Q: The target is a DUF4136 domain-containing protein from Chlorobiaceae, and the binder is a 63-residue minibinder.

Target sequence: MPGGWTTFRSLSDSDQAVFREATSQLLGVKYEPLLVRTQVVAGMNYEYYCLAKVVAPKSTWYPVLVQIFKPLQGKAVVKQIIR

Starting binder sequence: SFLSALARMIEEVSGDNSDDEEELEALKKELRKIVKRLYKKYGGEDDPEVVKKQYKDLMKMLQ

Predicted complex (target, then binder):
């Protein structure tokens, strides 16, 4: 049975590393992760509250949620990006 | 603007955490640090007068 979600907090160094690991291959959008909350599963679910900006002239910043799953073994992956 | 997007995020996150005064205060403290850091990092992208006012309004909201 999965645990509950924590409240949102600032990112630790390990939260930053998980975000980079999962998002390293994404192109065309700059993400600034600002807050994170977690849920214990078989592994860990992370939800990052980010500001995002398309890498293009005259683009604007907008808030998004980036949901990432880190398995017990293996690479963290992006599950969903919610605008 | 950058600070407009940040304000929208803050409103949404604050609504989620509004039922615990201590947790809300801890979140506000972290948000003040984030606003300062991002103002320094991205504040130059927009009109300085507008950005300065938005920064002041956000910091007052997070008091």
């Amino acid at each position: 049975m999965p645990g509950g979600w924590t409240t949102f907090r600032s990112l630790s160094d390990s939260d930053q590393a998980v975000f980079r690991e999962a998002t390293s291959q994404l192109l065309g959008v700059k993400y600034e992760p600002l807050l994170v909350r977690t849920q214990v599963v078989a592994g860990m679910n992370y939800e990052y509250y980010c500001l995002a900006k398309v890498v293009a002239p005259k683009s604007t910043w907008y808030p998004v949620l980036v949901q990432i799953f880190k398995p017990l073994q293996g690479k963290a992956v992006v599950k969903q990006i919610i605008r | 603007s950058f600070l407009s997007a940040l304000a929208r995020m803050i409103e949404e996150v604050s609504g989620d955490n509004s039922d615990d005064e201590e947790e809300l205060e801890a979140l506000k403290k972290e948000l003040r640090k984030i606003v300062k850091r991002l103002y320094k990092k991205y504040g130059g992208e927009d009109d300085p007068e507008v950005v300065k006012k938005q920064y002041k309004d956000l910091m007052k909201m997070l008091q």

A: The structures and binding outcomes here all come from prediction, and none has been measured.

Q: What happens with leucine in place of Met9, in the binder's first helix?

A: Predicted affinity increases, and this becomes the best design so far. Met9 lies against the target's Leu34 and Tyr49, whereas leucine keeps Tyr49 and trades Leu34 for Cys50, Leu51 and Pro63. Both side chains are nonpolar, but the branched, less flexible leucine probably fits this hydrophobic patch more snugly.

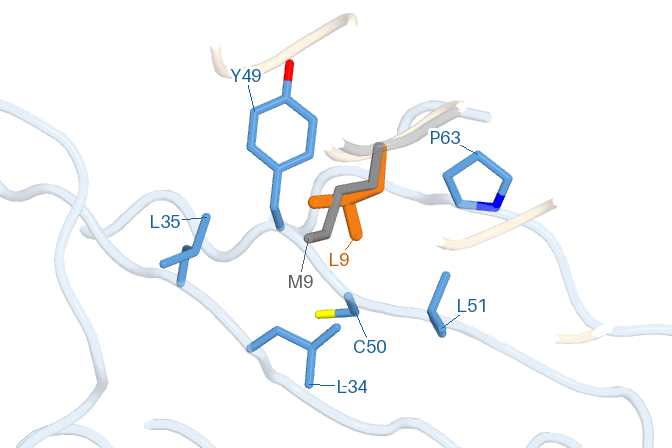
Leucine (orange) in place of Met9 (gray), with target residues in blue, including Leu34, Tyr49, Leu51 and Pro63. Here and below, any dashes link polar atoms that lie close in one sampled model; some don't hold up in repeat predictions, and the text doesn't count them.

Q: Building on that, what about arginine in place of Leu9?

A: The design ranks far lower. Arginine still touches the target's Tyr49 and Pro63 and forms a hydrogen bond to the backbone of Val64, but it gives up Cys50 and Leu51. The binder's Leu6 and Val13 lose packing too. The new bond probably cannot repay the cost of putting a charge among nonpolar side chains.

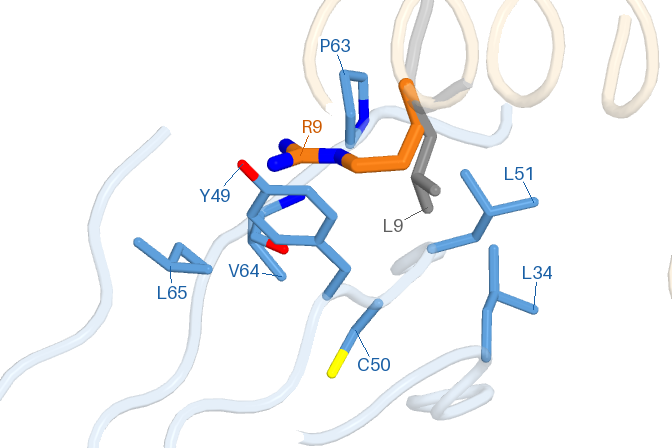
Arginine in place of Leu9, with the target's Tyr49, Leu51, Pro63 and Val64.

Q: And lysine in place of Leu9?

A: This is expected to hurt badly. The binder has no reliably predicted position on the target, so its contacts cannot be read. As with arginine, a positive charge seems poorly suited to this patch, and Leu9 stays.

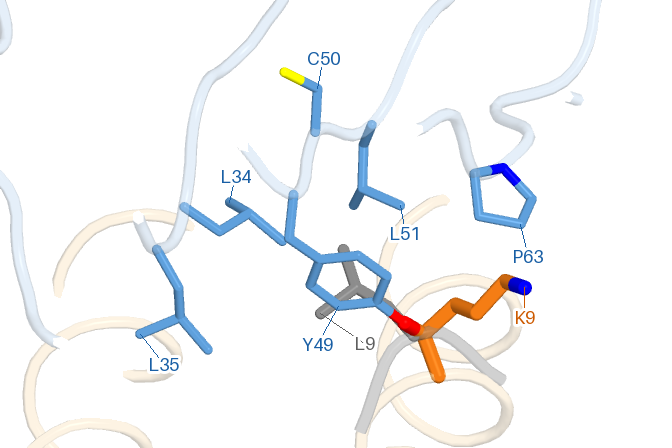
Lysine in place of Leu9, with the target's Leu34, Tyr49, Leu51 and Pro63.

Q: In the binder's second helix, what does glutamate in place of Ile34 do?

A: Predicted affinity decreases. Isoleucine covers the target's Leu34 and Leu35, while glutamate keeps only Leu34, and the binder's Leu27 also comes away from Leu35. New hydrogen bonds form elsewhere, to the backbone of the target's Ser10 and Pro33, but they apparently do not make up for placing a carboxylate against leucine. Ile34 is retained.

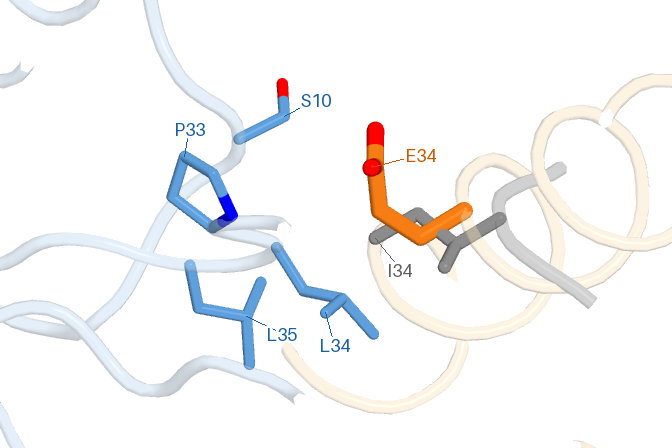
Glutamate in place of Ile34, with the target's Ser10, Pro33, Leu34 and Leu35.

Q: How does isoleucine in place of Glu12, in the first helix, fare?

A: It ranks higher, so the best design so far now carries Leu9 and Ile12. Glutamate rests against the target's Tyr49, and isoleucine rests against Pro63 instead. Among other shifts, the binder's Leu9 picks up the target's Leu34 and lets go of Cys50. A nonpolar side chain plausibly makes a better partner for the proline ring and extends the hydrophobic face around Leu9.

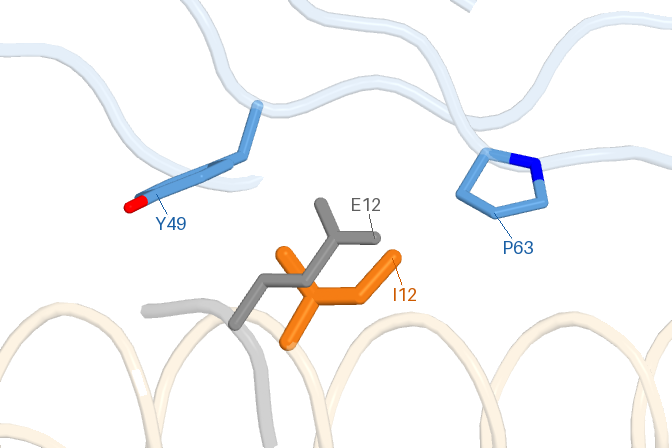
Isoleucine in place of Glu12, with the target's Tyr49 and Pro63.

Q: What about tyrosine in place of Phe2, near the start of that helix?

A: The mutation is expected to hurt, and Phe2 stays. Phenylalanine touches both Leu51 and Trp61 of the target, but tyrosine holds only Trp61. The sole chemical difference is a hydroxyl, which may be too polar or take up too much room beside Leu51.

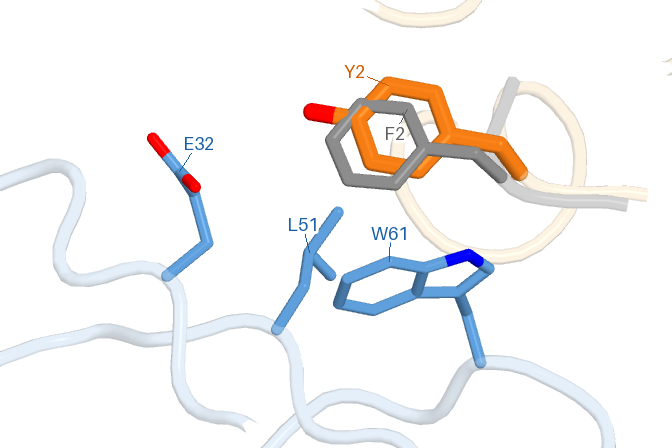
Tyrosine in place of Phe2, with the target's Glu32, Leu51 and Trp61.

Q: What comes of isoleucine in place of Leu38, in the second helix?

A: That design ranks lower. Leu38 sits against the target's Glu32 and Leu34, whereas isoleucine only grazes Leu34, and the binder's Tyr42 also stops packing against Glu32. The two isomers are similarly hydrophobic, so shape is the likely cause: isoleucine branches closer to the backbone and may not fill the same space.

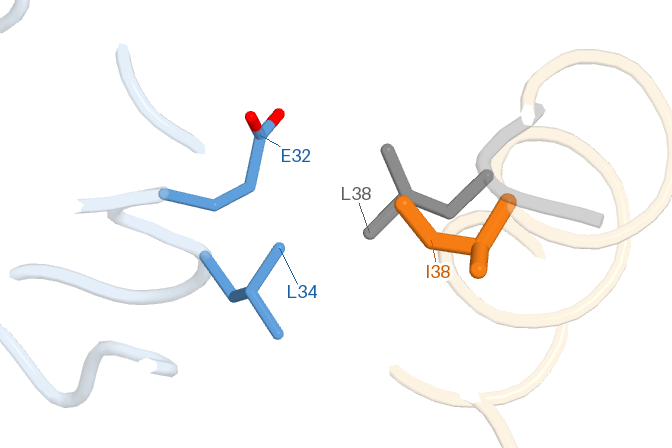
Isoleucine in place of Leu38, with the target's Glu32 and Leu34.

Q: In the third helix, what about phenylalanine in place of Tyr55 together with isoleucine in place of Leu58?

A: Predicted affinity increases, and both mutations join the best design so far. Neither position makes lasting contact with the target before or after, so the contacts do not explain the gain. The binder's own helices might pack together better, but that is a guess, and neither mutation can be credited alone.

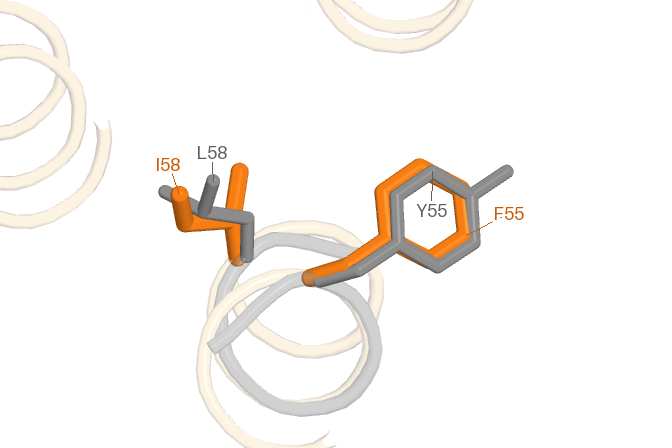
Phenylalanine in place of Tyr55 and isoleucine in place of Leu58, with no target residue near enough to draw.

Q: Back in the first helix, what does glutamate in place of Arg8 do?

A: The ranking is about the same, so Arg8 is kept. Arginine donates a hydrogen bond to the backbone of the target's Trp61 and leans on Pro63. Glutamate loses the bond but still meets the proline. This suggests that neither the bond nor the positive charge is essential.

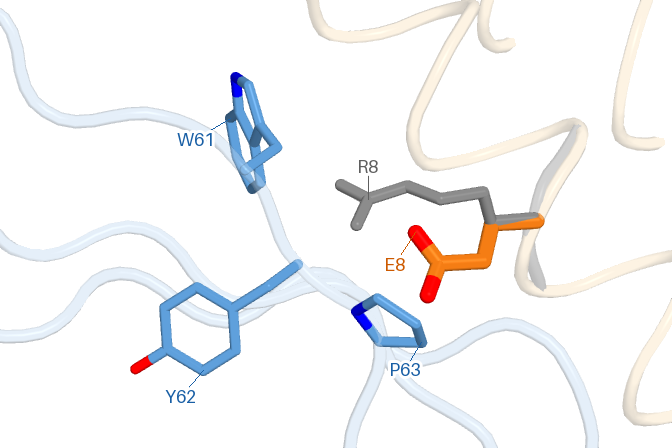
Glutamate in place of Arg8, with the target's Trp61, Tyr62 and Pro63.

Q: And methionine in place of Leu3, in the same helix?

A: Predicted affinity is essentially unchanged. Neither side chain consistently touches the target, and exchanging one nonpolar residue for another here seems to matter little. The mutation is not carried forward.

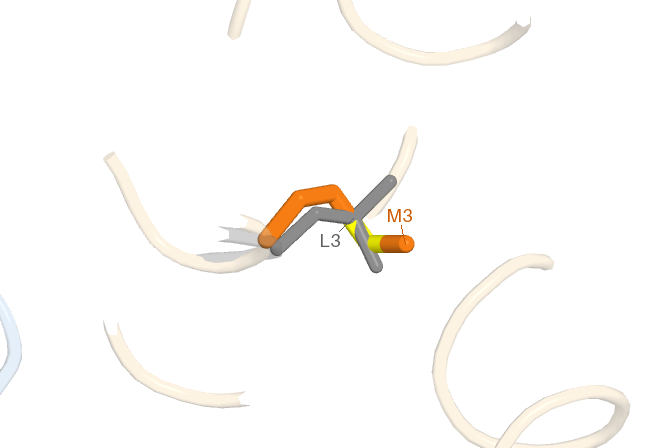
Methionine in place of Leu3, with no target residue close enough to show.

Q: What about tyrosine in place of Arg8?

A: Predicted affinity decreases sharply. Tyrosine keeps the contact with the target's Pro63 and loses the hydrogen bond to the Trp61 backbone. Glutamate does the same without penalty, so the lost bond does not account for the drop. Perhaps a bulky, rigid ring is harder to accommodate here than a flexible, charged side chain.

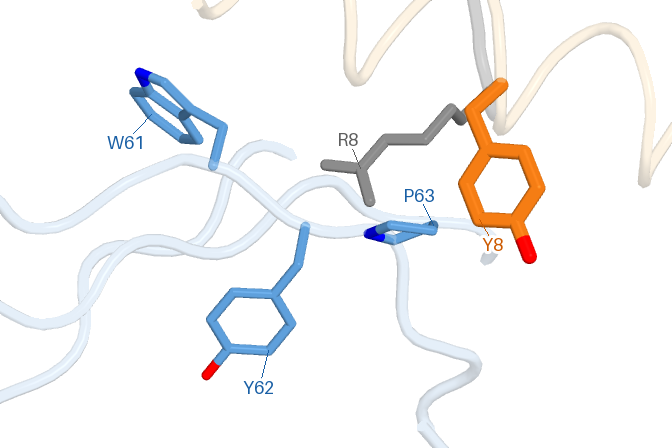
Tyrosine in place of Arg8, with the target's Trp61, Tyr62 and Pro63.

Q: How does valine in place of Leu31, in the second helix, turn out?

A: It ranks far lower. Both residues touch the target's Leu35, and although the binder's Leu9 shifts from the target's Leu34 to Cys50, the contacts hardly explain so large a loss. Valine is shorter and less favorable in a helix, so it may leave a gap or unsettle this part of the binder.

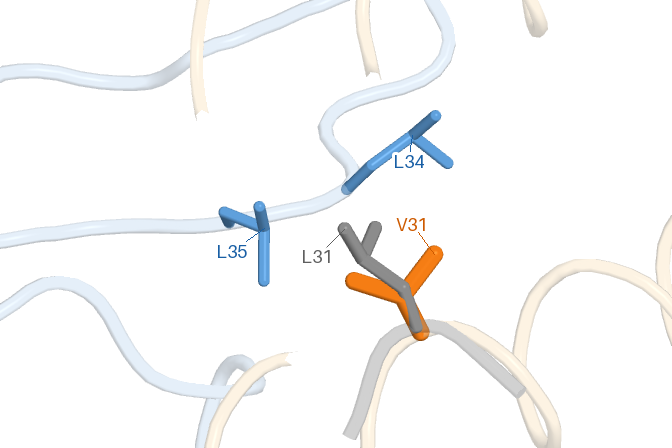
Valine in place of Leu31, with the target's Leu34 and Leu35.

Q: What if glutamate in place of Arg8 is combined with arginine in place of Lys53, in the binder's third helix?

A: The pair is expected to make little difference, and neither is adopted. Glutamate again stays on the target's Pro63 without the bond to Trp61. The binder's position 53 keeps its positive charge and has no persistent target contact either way. Since glutamate alone has little effect, this second mutation appears neutral too.

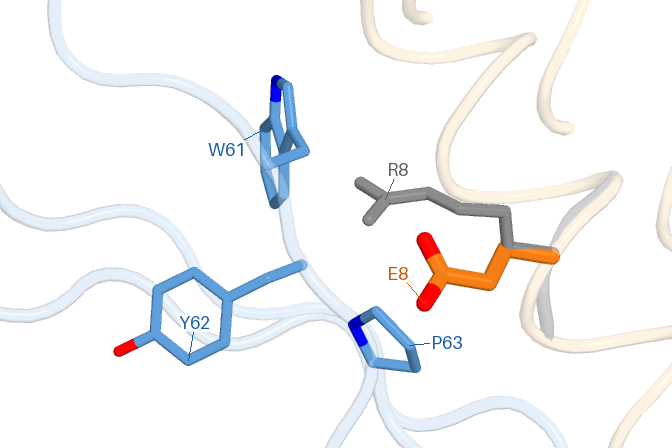
Glutamate in place of Arg8, shown with the target's Trp61, Tyr62 and Pro63.

Q: What about leucine in place of Val50, also in the third helix?

A: This design ranks about level with the best design so far, which stands. Neither valine nor leucine settles against the target, and the binder appears to tolerate the slightly larger side chain without benefiting from it.

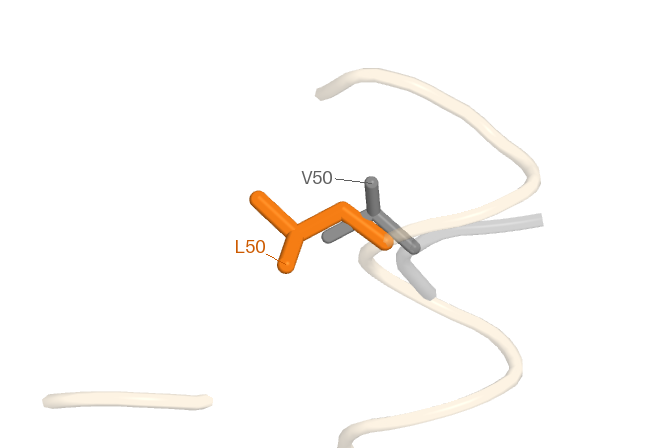
Leucine in place of Val50, with no target residue within drawing range.

Q: What happens with glutamate in place of Asp16, in the first helix, plus glycine in place of Asp19, in the following loop?

A: Together they are expected to hurt. Glutamate preserves the hydrogen bond that Asp16 makes to the target's Tyr49, and position 19 has no regular target contact with either residue. The binder's Leu27 does lose the target's Phe8. A longer side chain at 16 or a more flexible loop could be responsible, but this design cannot separate the two.

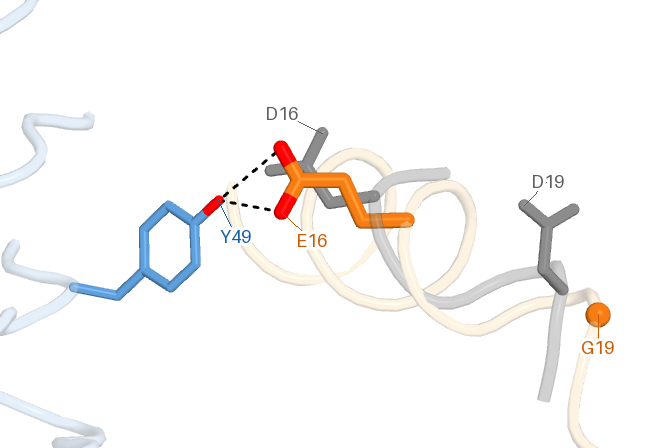
Glutamate in place of Asp16 and glycine in place of Asp19, with the target's Tyr49.

Q: What does isoleucine in place of Leu9 do?

A: Predicted affinity decreases. Isoleucine keeps the target's Tyr49, Leu51 and Pro63 but misses Leu34. Its neighbors rearrange as well: the binder's Leu6 leaves Leu51, Ile12 moves from Pro63 to Tyr49, and Asp16 loses its hydrogen bond to that tyrosine. With methionine also ranking below leucine, this site seems to select for shape as well as hydrophobicity.

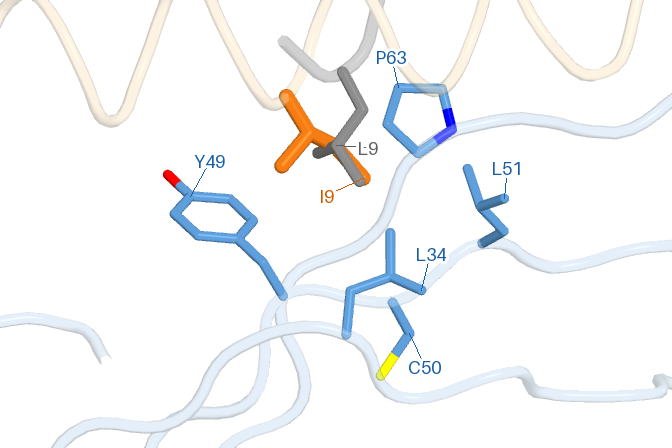
Isoleucine in place of Leu9, with the target's Leu34, Tyr49, Leu51 and Pro63.

Q: And leucine in place of Ala7 along with glutamate in place of Asp16, both in the first helix?

A: The combination ranks lower. Position 7 stays largely clear of the target, while Glu16 now only brushes the target's Tyr49, without the hydrogen bond. The binder's Leu27 again loses the target's Phe8. Both designs containing Glu16 fall behind, which hints that the shorter aspartate fits better, though each has a second mutation that could be to blame.

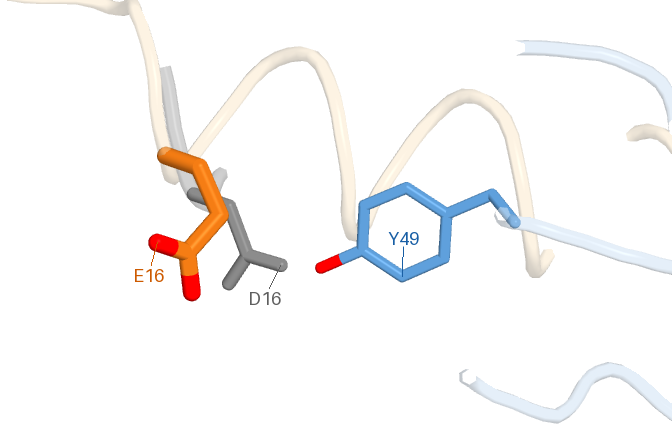
Glutamate in place of Asp16, with the target's Tyr49.

Q: What about glutamate in place of Val13, in the first helix, with glutamine in place of Glu23, in the second?

A: These are expected to hurt a great deal. In the best design so far, Val13 nestles against the target's Leu35 and Tyr49, and Glu23 touches Thr7. With the mutations, no dependable binding arrangement emerges. A charge at the nonpolar Val13 site is the more plausible cause on chemical grounds, but neither mutation is tested alone.

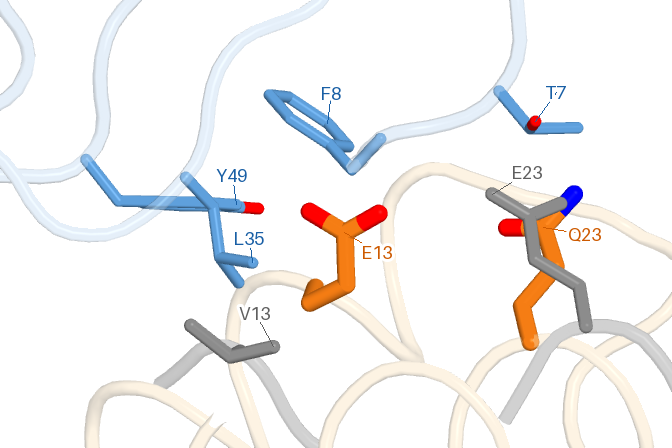
Glutamate in place of Val13 and glutamine in place of Glu23, overlaid on the earlier design's pose, with the target's Thr7, Phe8, Leu35 and Tyr49.

Q: How does tyrosine in place of Leu31 fare?

A: Predicted affinity decreases steeply. Leucine rests on the target's Leu35, but with tyrosine the binder's placement is too uncertain to describe. The large ring may crowd the site. Since the smaller valine also ranks far lower, this position seems to need a close match in size and shape.

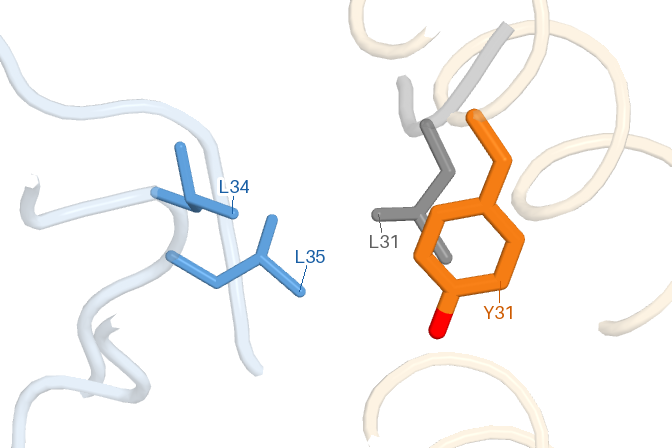
Tyrosine in place of Leu31, with the target's Leu34 and Leu35.

Q: Which design is best overall?

A: The one with leucine in place of Met9, isoleucine in place of Glu12, phenylalanine in place of Tyr55 and isoleucine in place of Leu58. It ranks far higher than the starting binder, and its interface is predicted with confidence.

Final binder sequence: SFLSALARLIEIVSGDNSDDEEELEALKKELRKIVKRLYKKYGGEDDPEVVKKQFKDIMKMLQ

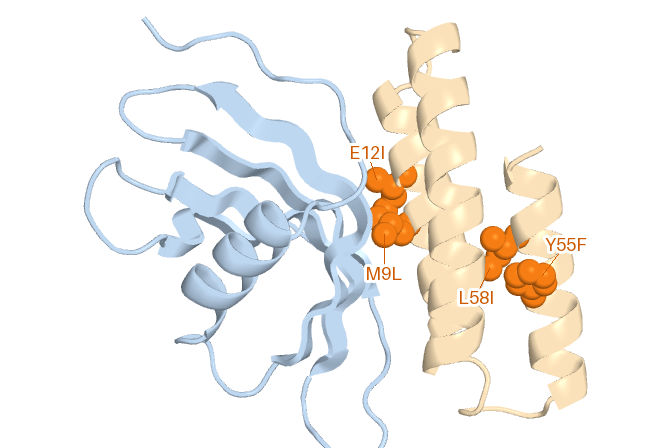
The whole final complex, with the target in pale blue, the binder in pale orange and the side chains that differ from the start as orange spheres.

Q: What does this target want from a binder?

A: The predictions favor well-fitted nonpolar side chains over the target's strands. On the binder's first helix, that means leucine at 9 against Leu34, Tyr49, Leu51 and Pro63, isoleucine at 12 against Pro63, and phenylalanine at 2 against Leu51 and Trp61, probably with valine at 13 as well. On the second helix, the binder's Leu31, Ile34 and Leu38 together cover the target's Leu34 and Leu35.

Polar contacts surround this patch. The binder's Asp16 and Glu30 form hydrogen bonds to the target's Tyr49 and Ser10, respectively. The target's Glu32 makes salt bridges with the binder's Arg37 and Lys41 and a hydrogen bond with its Tyr42. None of these residues is mutated alone, so their individual value is uncertain. Away from the interface, the binder's Phe55 and Ile58 are favored as a pair.

The predictions argue against charge at binder positions 9 and 34, and probably 13, and against tyrosine at 2, 8 or 31, although position 8 accepts either arginine or glutamate. Even conservative replacements for leucine, whether isoleucine at 9 or 38 or valine at 31, are expected to hurt.